Mutations in an antibody Fv against an iron-sulfur cluster assembly accessory protein

The target, iron-sulfur cluster assembly accessory protein from an Archaeoglobi archaeon: MVSISEEAIEEIKNVMEAEGLENSYLRIYISGVNCSGVQFGLALDDEVREGDVKTEIGGINVVYEEILEDYLKDIEISVIDTEFGKRFLIKTSSPDFCGSCGGC

The starting Fv, numbered sequentially along each chain: VH: EVQLVESGGGLVQPGGSLRLSCAASGYTILFYPLNWVRQAPGKGLEWVGRILPILGDIQYSGKFKGRFTISADTSKNTAYLQMNSLRAEDTAVYYCARMVGVGSGEFDVWGQGTLVTVSS VL: DIQMTQSPSSLSASVGDRVTITCRSSQSLYLPKGLNFLEWYQQKPGKAPKLLIYKASYLASGVPSRFSGSGSGTDFTLTISSLQPEDFATYYCFQTMSVEGTFGQGTKVEIK

Predicted starting complex, target first:
Amino acid sequence: MVSISEEAIEEIKNVMEAEGLENSYLRIYISGVNCSGVQFGLALDDEVREGDVKTEIGGINVVYEEILEDYLKDIEISVIDTEFGKRFLIKTSSPDFCGSCGGC
Amino acid sequence: EVQLVESGGGLVQPGGSLRLSCAASGYTILFYPLNWVRQAPGKGLEWVGRILPILGDIQYSGKFKGRFTISADTSKNTAYLQMNSLRAEDTAVYYCARMVGVGSGEFDVWGQGTLVTVSS
Amino acid sequence: DIQMTQSPSSLSASVGDRVTITCRSSQSLYLPKGLNFLEWYQQKPGKAPKLLIYKASYLASGVPSRFSGSGSGTDFTLTISSLQPEDFATYYCFQTMSVEGTFGQGTKVEIK
Repeated sequence: MVSISEEAIEEIKNVMEAEGLENSYLRIYISGVNCSGVQFGLALDDEVREGDVKTEIGGINVVYEEILEDYLKDIEISVIDTEFGKRFLIKTSSPDFCGSCGGC
Repeated sequence: EVQLVESGGGLVQPGGSLRLSCAASGYTILFYPLNWVRQAPGKGLEWVGRILPILGDIQYSGKFKGRFTISADTSKNTAYLQMNSLRAEDTAVYYCARMVGVGSGEFDVWGQGTLVTVSS
Repeated sequence: DIQMTQSPSSLSASVGDRVTITCRSSQSLYLPKGLNFLEWYQQKPGKAPKLLIYKASYLASGVPSRFSGSGSGTDFTLTISSLQPEDFATYYCFQTMSVEGTFGQGTKVEIK
């Protein structure tokens, strides 16, 4: 199950409102695989496509492809403060996928 | 309309530096990975790297051995490719391209490219 | 990184021909549940590339149905069922399995 921290929900809403994108979907996707396992990306999308799962988390419309559901289990989207502003993080509690780099 | 426009290409001597810009309009770069792809004259496409500003995620092709740095200024809706220690083999057209998350990262919008010529 | 090898490097064909281009990766591009991290791009001289196929077999929006992609794992094929005049171009495969993406060297499709 995908979760979004309360702080991240507020920041995503603030960014969407400032950009005039309140009706967009937050898309989660696989951006690649490395030693740490499956890596995820975020994007805004203006449509729901065939094979998507649509859900709502804290008032944010979230979409992802159904075939990703098992990979998205127990991921959390959060936000931290940096010297350059807020930065989003995607964390997983699922075991890392060993063998991508030959070292675990 | 979504558009990407590269600029900053030109003639530079070996060992020199150059910064390319990719100005985006019609969307915010904050939520979309932005990639640099190059093509030497008469040669194939070569992926250089990408940035996803919302996550602070930056990835590079290892072929460039740390000579290139990608950055973004979301307030200007612009991404940059800083190229240092340039070599003749870096002569190419440099494209920026928007990546969407459908299908794990396909490039749906490309700029027109900017030519970098490294010549002694 | 993952090397991508296309075959052939070039080919000549006539309008109406069936054309096949293959792409082989040095490592599997497959993740369970049918995910293949392979894309096909078309590029005409002096133009930026254009997406044709993503996830090995999904047709991108606005791409004619004469284009199709197949394959899984390490071996992939782009097929043009009936070549049209606008299809004379160079075609590239691209892997996104690793966070460091890689293009194939390209296949030039020429008239005759």

All structures and binding effects described here were inferred by computation, not observed.

Round 1. Taken together, heavy Y32K and light L31I/F37W appeared to disfavor predicted binding. In CDR-H1, Tyr32 had packed against target Leu44 and hydrogen-bonded to its backbone, whereas lysine only grazed it. In CDR-L1, Ile31 preserved the contact with target Tyr71, but Trp37 lost phenylalanine's contact with target Ile30. The starting design remained the current lead, on which each round was built until another surpassed it.

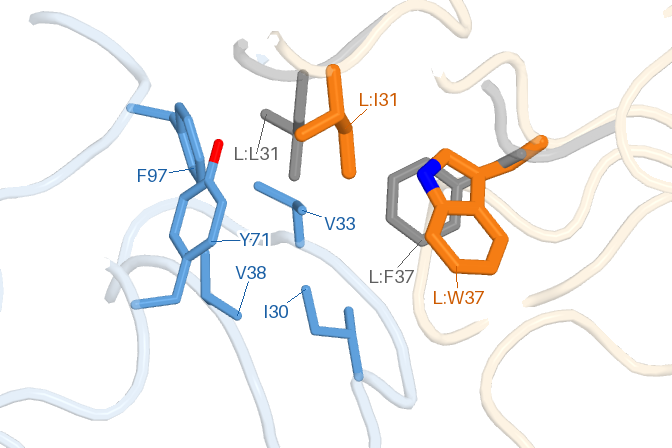
Light L31I/F37W near target Ile30, Val33 and Tyr71, with old side chains gray, new ones orange and target residues blue. In every panel, a dashed line is a polar contact in that particular model; the text goes by what most predictions agree on, which may be fewer bonds.

Round 2. With heavy F31V/R50L present, the binder's grip was predicted to hold about steady. Heavy Phe31 had spanned target Val15, Leu26 and Leu44, while the smaller valine met Leu21 instead. Heavy position 50, in CDR-H2, gave up only a marginal contact with target Ser31. Heavy Tyr32 moved its hydrogen bond from target Leu44 to Asp46, so rearrangement may have offset the losses. Neither mutation was kept.

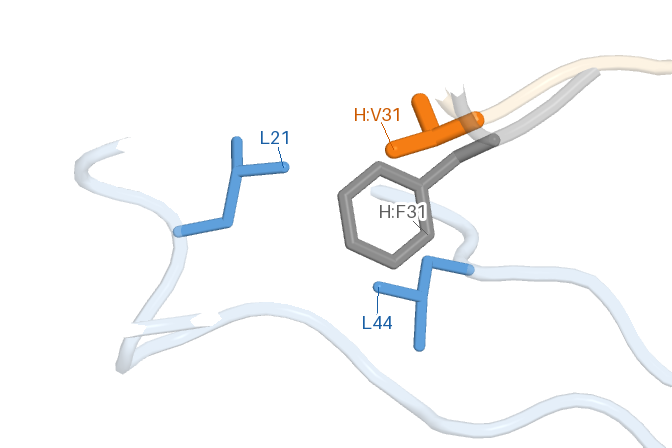
Heavy F31V with target Leu21 and Leu44, the old binder superposed on the new pose.

Round 3. As a result of heavy F31L and light F37I/K55R, predicted affinity decreased. Heavy Leu31 packed against target Leu21 and Leu44, forming a backbone hydrogen bond with the latter, but missed Val15 and Leu26. Light Arg55, in CDR-L2, maintained the salt bridge to target Glu65. Light Ile37 failed to engage target Ile30, as tryptophan had, suggesting that phenylalanine's shape suited this spot. The set was discarded.

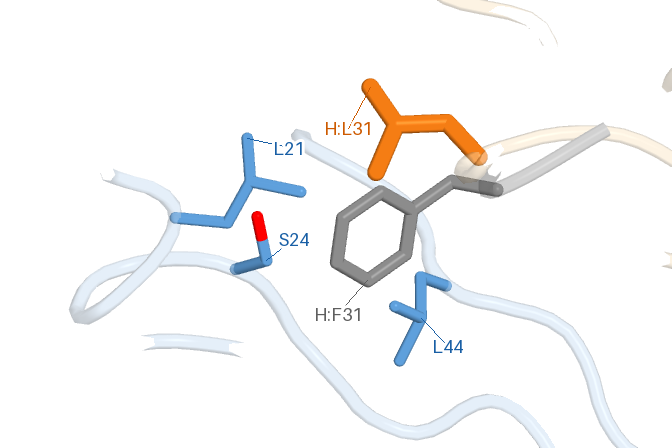
Heavy F31L with target Leu21, Ser24 and Leu44, the old binder superposed on the new pose.

Round 4. As a group, heavy S104I and light T96E/S98Q appeared binding-neutral in the model. In CDR-H3, Ile104 leaned against target Arg27, where serine had had no steady partner. Heavy Glu106 gained a salt bridge to target Arg49 but also approached Glu47, so attraction and repulsion may have cancelled. Both mutated CDR-L3 positions stayed peripheral, and the current lead stood.

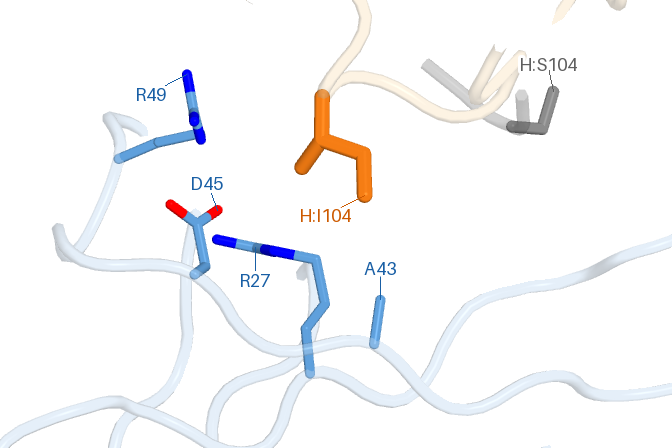
Heavy S104I with target Arg27, Asp45 and Arg49, the old binder superposed on the new pose.

Round 5. Provided heavy T28L and light M97Y were present, the hold on the target was expected to tighten. Heavy Thr28 had only brushed target Glu19 and Leu21; leucine packed against both, plausibly because its longer nonpolar side chain could reach them. Light Tyr97 retained methionine's packing and backbone hydrogen bond with target Val33. Their contributions could not be separated, and both entered the current lead.

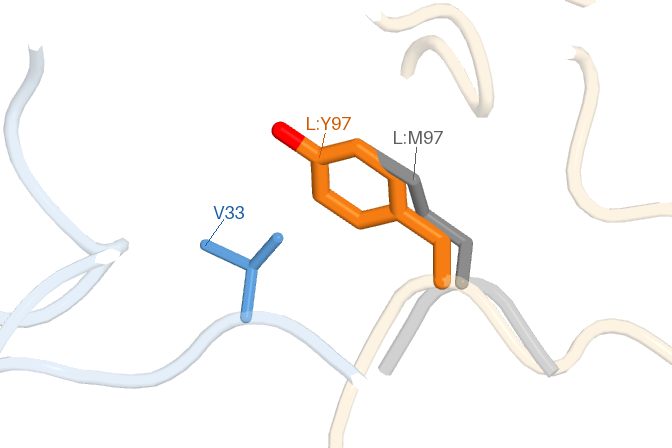
Light M97Y beside target Val33.

Round 6. Following light L31G/K33R/Y97F, predicted affinity fell sharply. Light Leu31 and Tyr97 had both rested on target Val33, and light Lys33 had paired with target Asp70. The mutant yielded no reliable pose, so its contacts could not be read. Glycine may have removed needed packing and loosened CDR-L1, but that remained conjecture. The mutations were dropped.

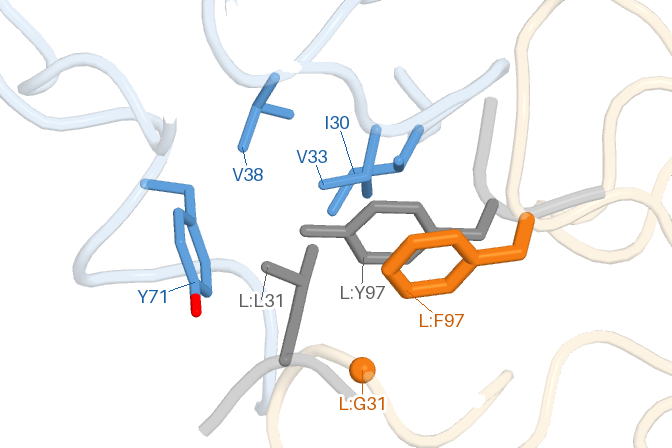
Light L31G/Y97F with target Ile30, Val33 and Tyr71.

Round 7. Taken together, light L35F/F37L/Y97D appeared to disfavor computed binding. Light Leu35 had packed against target Ile67, whereas phenylalanine only skimmed Glu65. Light Leu37 lost target Ile30, and light Asp97 kept the backbone bond to target Val33 without the packing, as might be expected of a short, charged group beside a hydrophobic one. The salt bridge from light Lys33 also disappeared. Nothing was retained.

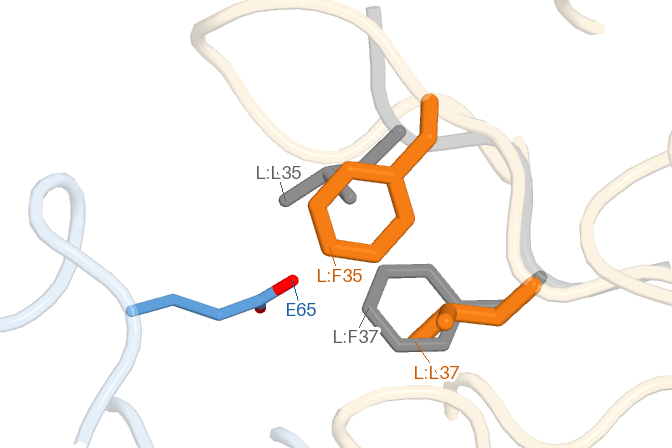
Light L35F/F37L with target Glu65, the old binder superposed on the new pose.

Round 8. With light L35I/V99N in place, the modelled grip held roughly level. Light Ile35 packed against target Ile67 as leucine had, consistent with a preference for aliphatic side chains there. Light Asn99 made only glancing contact where valine had packed against target Gly32 and Asn34, while light Leu31 regained target Tyr71, lost in round 5. The current lead was unchanged.

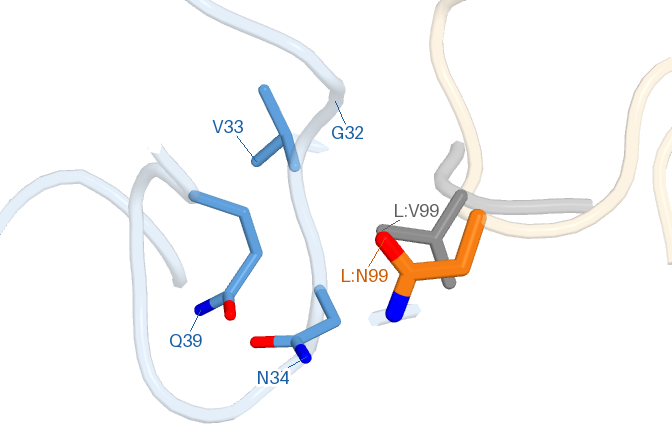
Light V99N with target Gly32, Val33, Asn34 and Gln39.

Round 9. As a result of heavy P33L/R50Y, predicted affinity increased. The mutated residues' own contacts did not explain this: heavy Leu33 only grazed target Tyr29, against which proline had packed, and heavy Tyr50 remained marginal at target Ser31. The gains lay in CDR-L1, where Leu31 met target Tyr71 and Phe97, and Leu35 met target Leu68, suggesting a subtle reseating of the Fv. Both mutations joined the current lead.

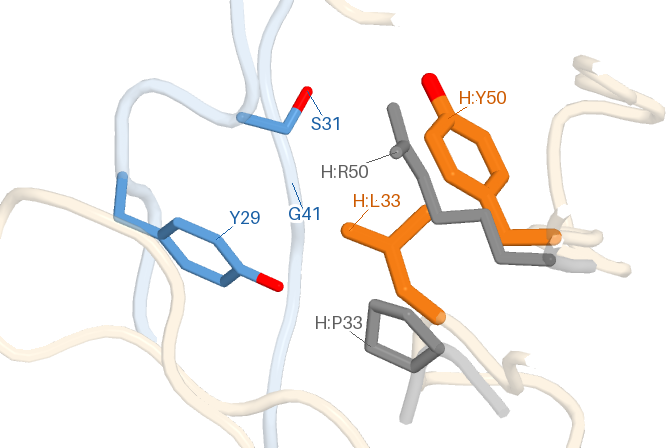
Heavy P33L/R50Y with target Tyr29, Ser31 and Gly41.

Round 10. Considered as a pair, heavy L33F/V102G appeared to disfavor predicted binding. Heavy Phe33 packed against target Tyr29, Ser31 and Gly41, which leucine had merely brushed, and heavy position 102 stayed marginal. Heavy Tyr50 and Asp57 gained hydrogen bonds to target Gln39, but light Val99 lost its packing on target Gly32 and its backbone bond to Val33. The ring may have filled space at the light chain's expense. The pair was set aside.

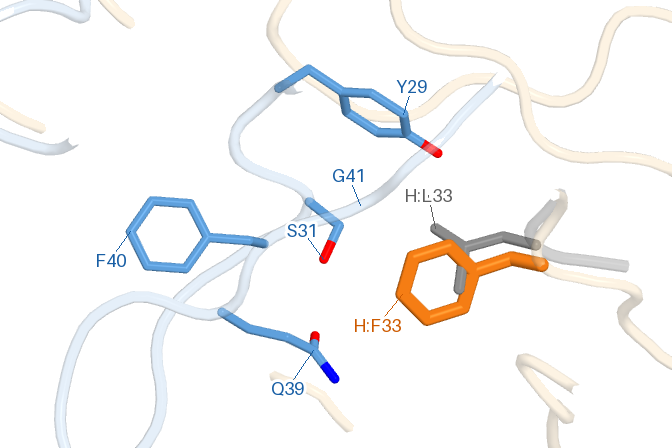
Heavy L33F with target Tyr29, Ser31, Gln39 and Gly41.

Round 11. When heavy L52N and light Y97F were present, the hold was predicted to loosen. Heavy Leu52 had lain lightly along target Phe40, Gly41 and Leu42; the polar asparagine found no steady partner on this largely nonpolar strand. Light Phe97 reproduced tyrosine's contacts with target Val33, though packing on target Ala43, Leu68 and Gly32 lapsed elsewhere. A cost from the missing hydroxyl could not be excluded. Neither was kept.

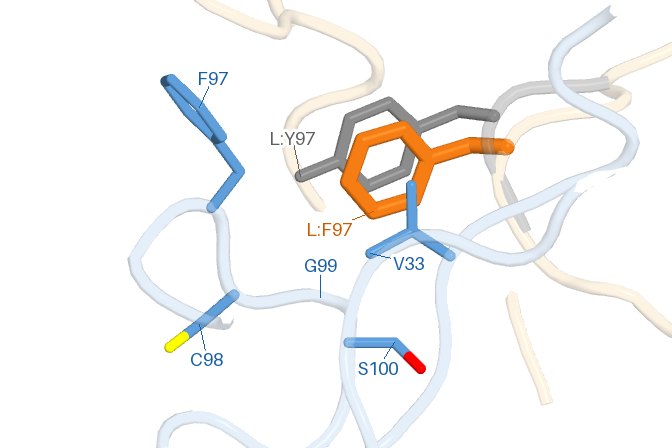
Light Y97F with target Val33 and the target segment from Phe97 to Ser100.

Round 12. Upon heavy L28M/L33V/G101Y, computed affinity decreased. Met28 kept target Glu19 but exchanged Leu21 for Val15, and Val33 of the heavy chain only grazed target Tyr29. Heavy Tyr101 packed against target Arg27 and Tyr29, which glycine had scarcely reached, yet heavy Tyr32 lost target Ala43 and light Leu31 lost target Tyr71 and Phe97. Added CDR-H3 bulk may have disturbed the fit. The current lead stood.

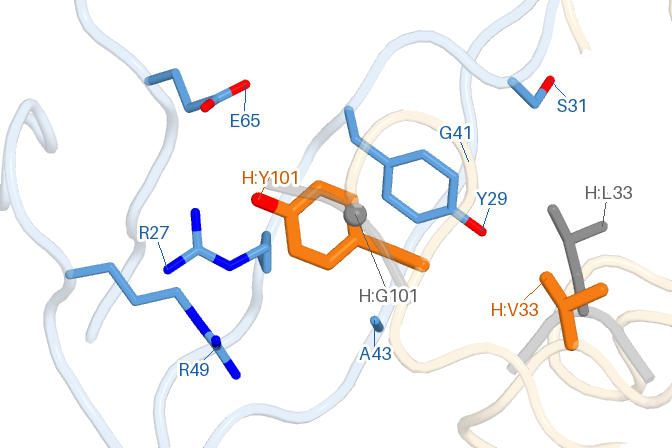
Heavy L33V/G101Y with target Arg27, Tyr29, Ser31 and Ala43.

Round 13. Taken together, heavy Y50R/G103S and light P32G appeared to favor predicted binding. The restored heavy Arg50 hydrogen-bonded to the backbone of target Ser31, and heavy Ser103 to target Glu65, where their predecessors had made only faint contact. Light Gly32 lost proline's backbone bond to target Tyr71, but light Leu31 supplied one instead. These polar contacts plausibly outweighed packing lost at heavy Tyr32 and light Leu35. This became the current lead.

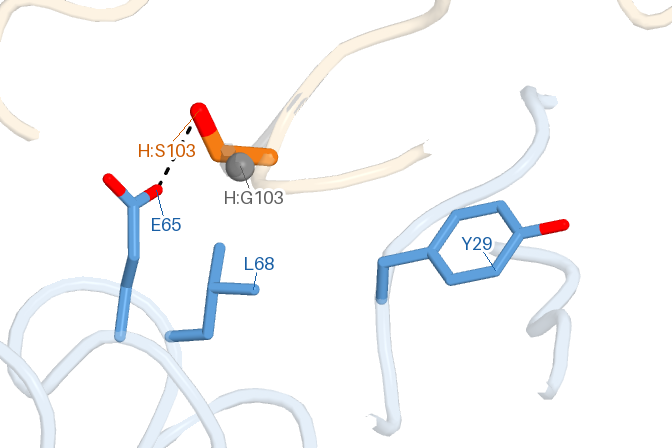
Heavy G103S with target Tyr29, Glu65 and Leu68.

Round 14. With heavy F31K and light L31R present, the predicted hold loosened greatly. Heavy Lys31 abandoned target Val15, Ala43 and Leu44 for Leu21 and a salt bridge to Asp46. Light Arg31 kept target Tyr71 and added Ile30. The pose shifted, and heavy Tyr32 and Ile54 lost their hydrogen bonds to the target backbone at Leu44 and Phe88. Charge apparently substituted poorly for hydrophobic packing, and both mutations were discarded.

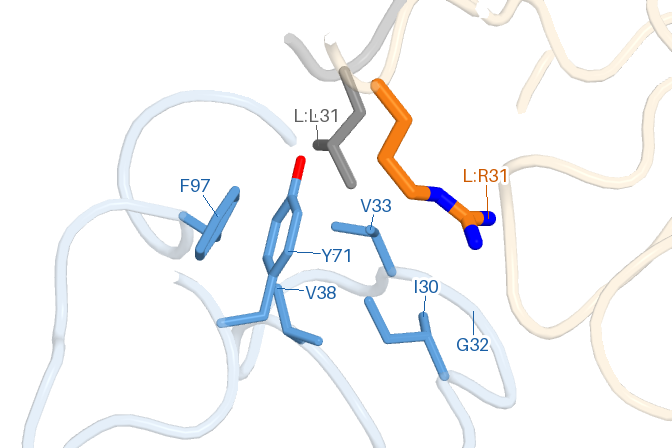
Light L31R with target Ile30, Val33 and Tyr71.

Round 15. As a result of heavy G101L and light L31W, modelled affinity decreased. Heavy Leu101 gained packing on target Tyr29 and Ala43. Light Trp31 spread over target Ile30, Val33, Val38 and Tyr71 but lacked leucine's backbone bond. Meanwhile heavy Val102 and Ser103 lost target Glu65. As in round 12, a large side chain at heavy 101 accompanied losses elsewhere, suggesting little room there. The pair was dropped.

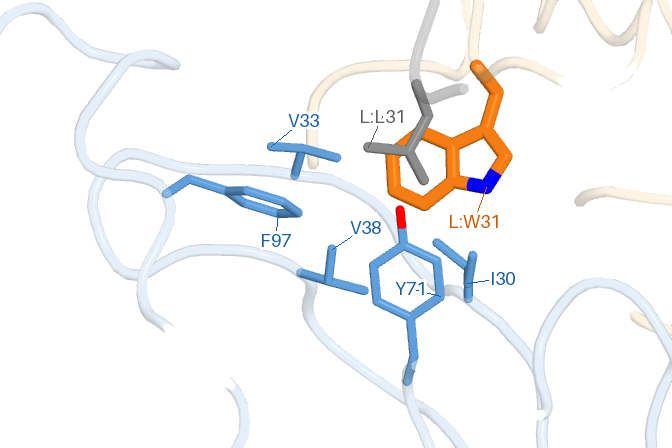
Light L31W with target Ile30, Val33, Val38 and Tyr71.

Round 16. As a set, heavy L30V/F31V and light T96Q appeared to disfavor predicted binding strongly. Heavy Val30 packed against target Glu19 instead of brushing Val15, heavy Val31 kept target Leu44 and gained Asp45 but lost Val15 and Ala43, and light position 96 remained peripheral. The hydrogen bonds to the target backbone at Leu44 and Phe88 again vanished. Since F31V had been tolerated in round 2, the combination or the changed background probably mattered. None was kept.

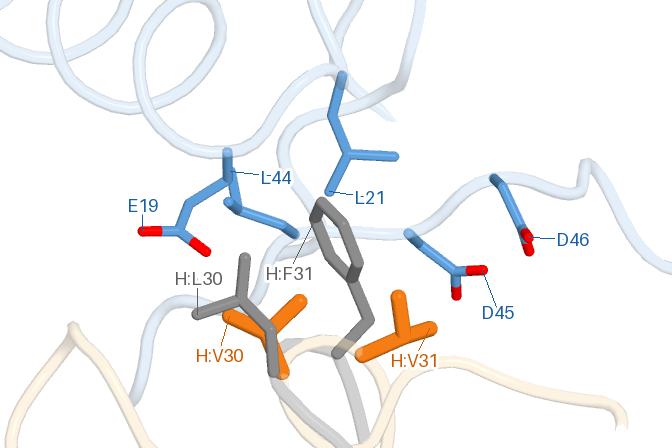
Heavy L30V/F31V with target Glu19, Leu44 and Asp45, the old binder superposed on the new pose.

Round 17. Provided heavy F31L/I54V/L55V were present, the grip was expected to loosen markedly. Heavy Leu31 retained only target Leu44. In CDR-H2, Val54 still packed against target Phe88 but lost Leu42 and the backbone bond to Phe88, while Val55 reached target Leu42 and Phe88 but no longer Leu89 or Ile90. Shortening these hydrophobic side chains together probably weakened neighboring anchors at once. The current lead stood.

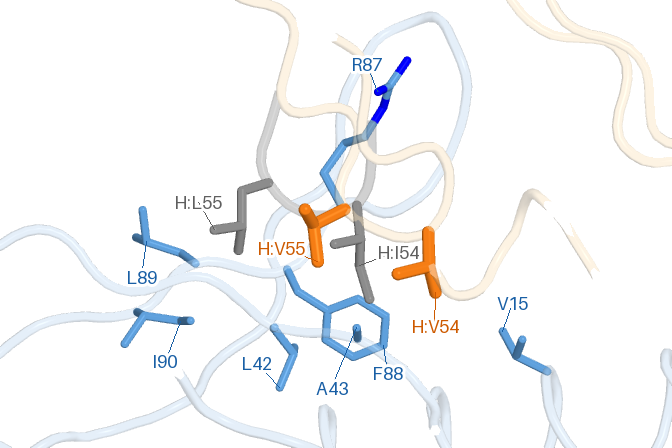
Heavy I54V/L55V with target Leu42, Phe88, Leu89 and Ile90.

Round 18. As a result of heavy I54A/V100S/V102G, predicted affinity increased. Ala54 surrendered isoleucine's packing but, unlike valine, kept the backbone bond to target Phe88. Ser100 came lightly against the target, and Gly102 gave up packing on target Arg49 and Glu65. Heavy Phe31 gained a backbone bond to target Ala43, and heavy Tyr32 recovered target Ala43 and Leu44. Smaller side chains may have allowed closer seating, although V102G had belonged to a weaker pair in round 10. All were carried forward.

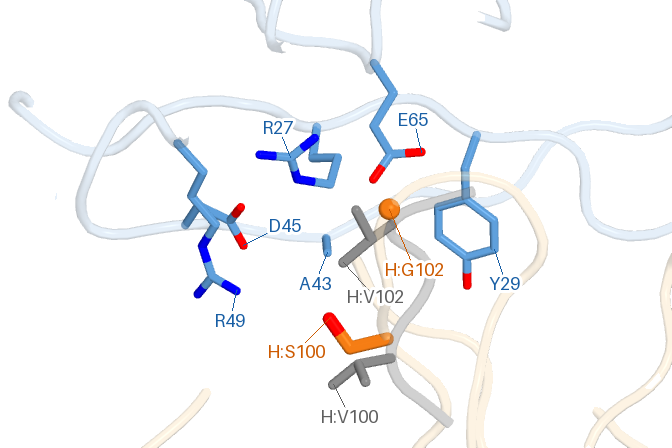
Heavy V100S/V102G with target Arg27, Tyr29, Arg49 and Glu65.

The best design was that of round 18, with a confidently modelled interface and far stronger predicted binding than the start. It carried heavy T28L/P33L/I54A/V100S/V102G/G103S and light P32G/M97Y.

Its sequence: VH: EVQLVESGGGLVQPGGSLRLSCAASGYLILFYLLNWVRQAPGKGLEWVGRILPALGDIQYSGKFKGRFTISADTSKNTAYLQMNSLRAEDTAVYYCARMSGGSSGEFDVWGQGTLVTVSS VL: DIQMTQSPSSLSASVGDRVTITCRSSQSLYLGKGLNFLEWYQQKPGKAPKLLIYKASYLASGVPSRFSGSGSGTDFTLTISSLQPEDFATYYCFQTYSVEGTFGQGTKVEIK

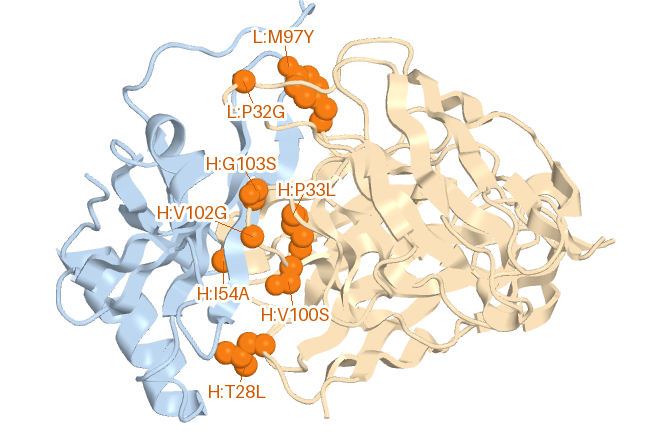
The final complex, with the target pale blue, the binder pale orange and side chains differing from the start as orange spheres.

For this target, the predictions favored hydrophobic packing accompanied by hydrogen bonds to its backbone, although no mutation was tested alone. On the heavy chain, they favored leucines at 28 and 30 against the target's Val15 to Leu21 region, aromatic Phe31 and Tyr32 at target Ala43 and Leu44, and leucines at 33, 52 and 55 over target Tyr29, Leu42, Phe88 and Ile90. Heavy position 54 could be small, so long as its backbone still paired with target Phe88. CDR-H3 fared best with glycine and serine from 100 to 103.

On the light chain, they favored Leu31 and Phe37 at target Ile30 and Tyr71, an aliphatic residue at 35 against target Ile67, and Tyr97 at target Val33. Polar side chains suited specific partners: heavy Arg50 at target Ser31, heavy Ser103 and light Lys55 at target Glu65, and light Lys33 at target Asp70.

The predictions argued against replacing light Leu31 or Phe37, adding bulk at heavy 101, placing charge at heavy 31 or light 97, and shortening several hydrophobic anchors together. Extra local contact was repeatedly a poor trade when it came with the loss of established hydrogen bonds.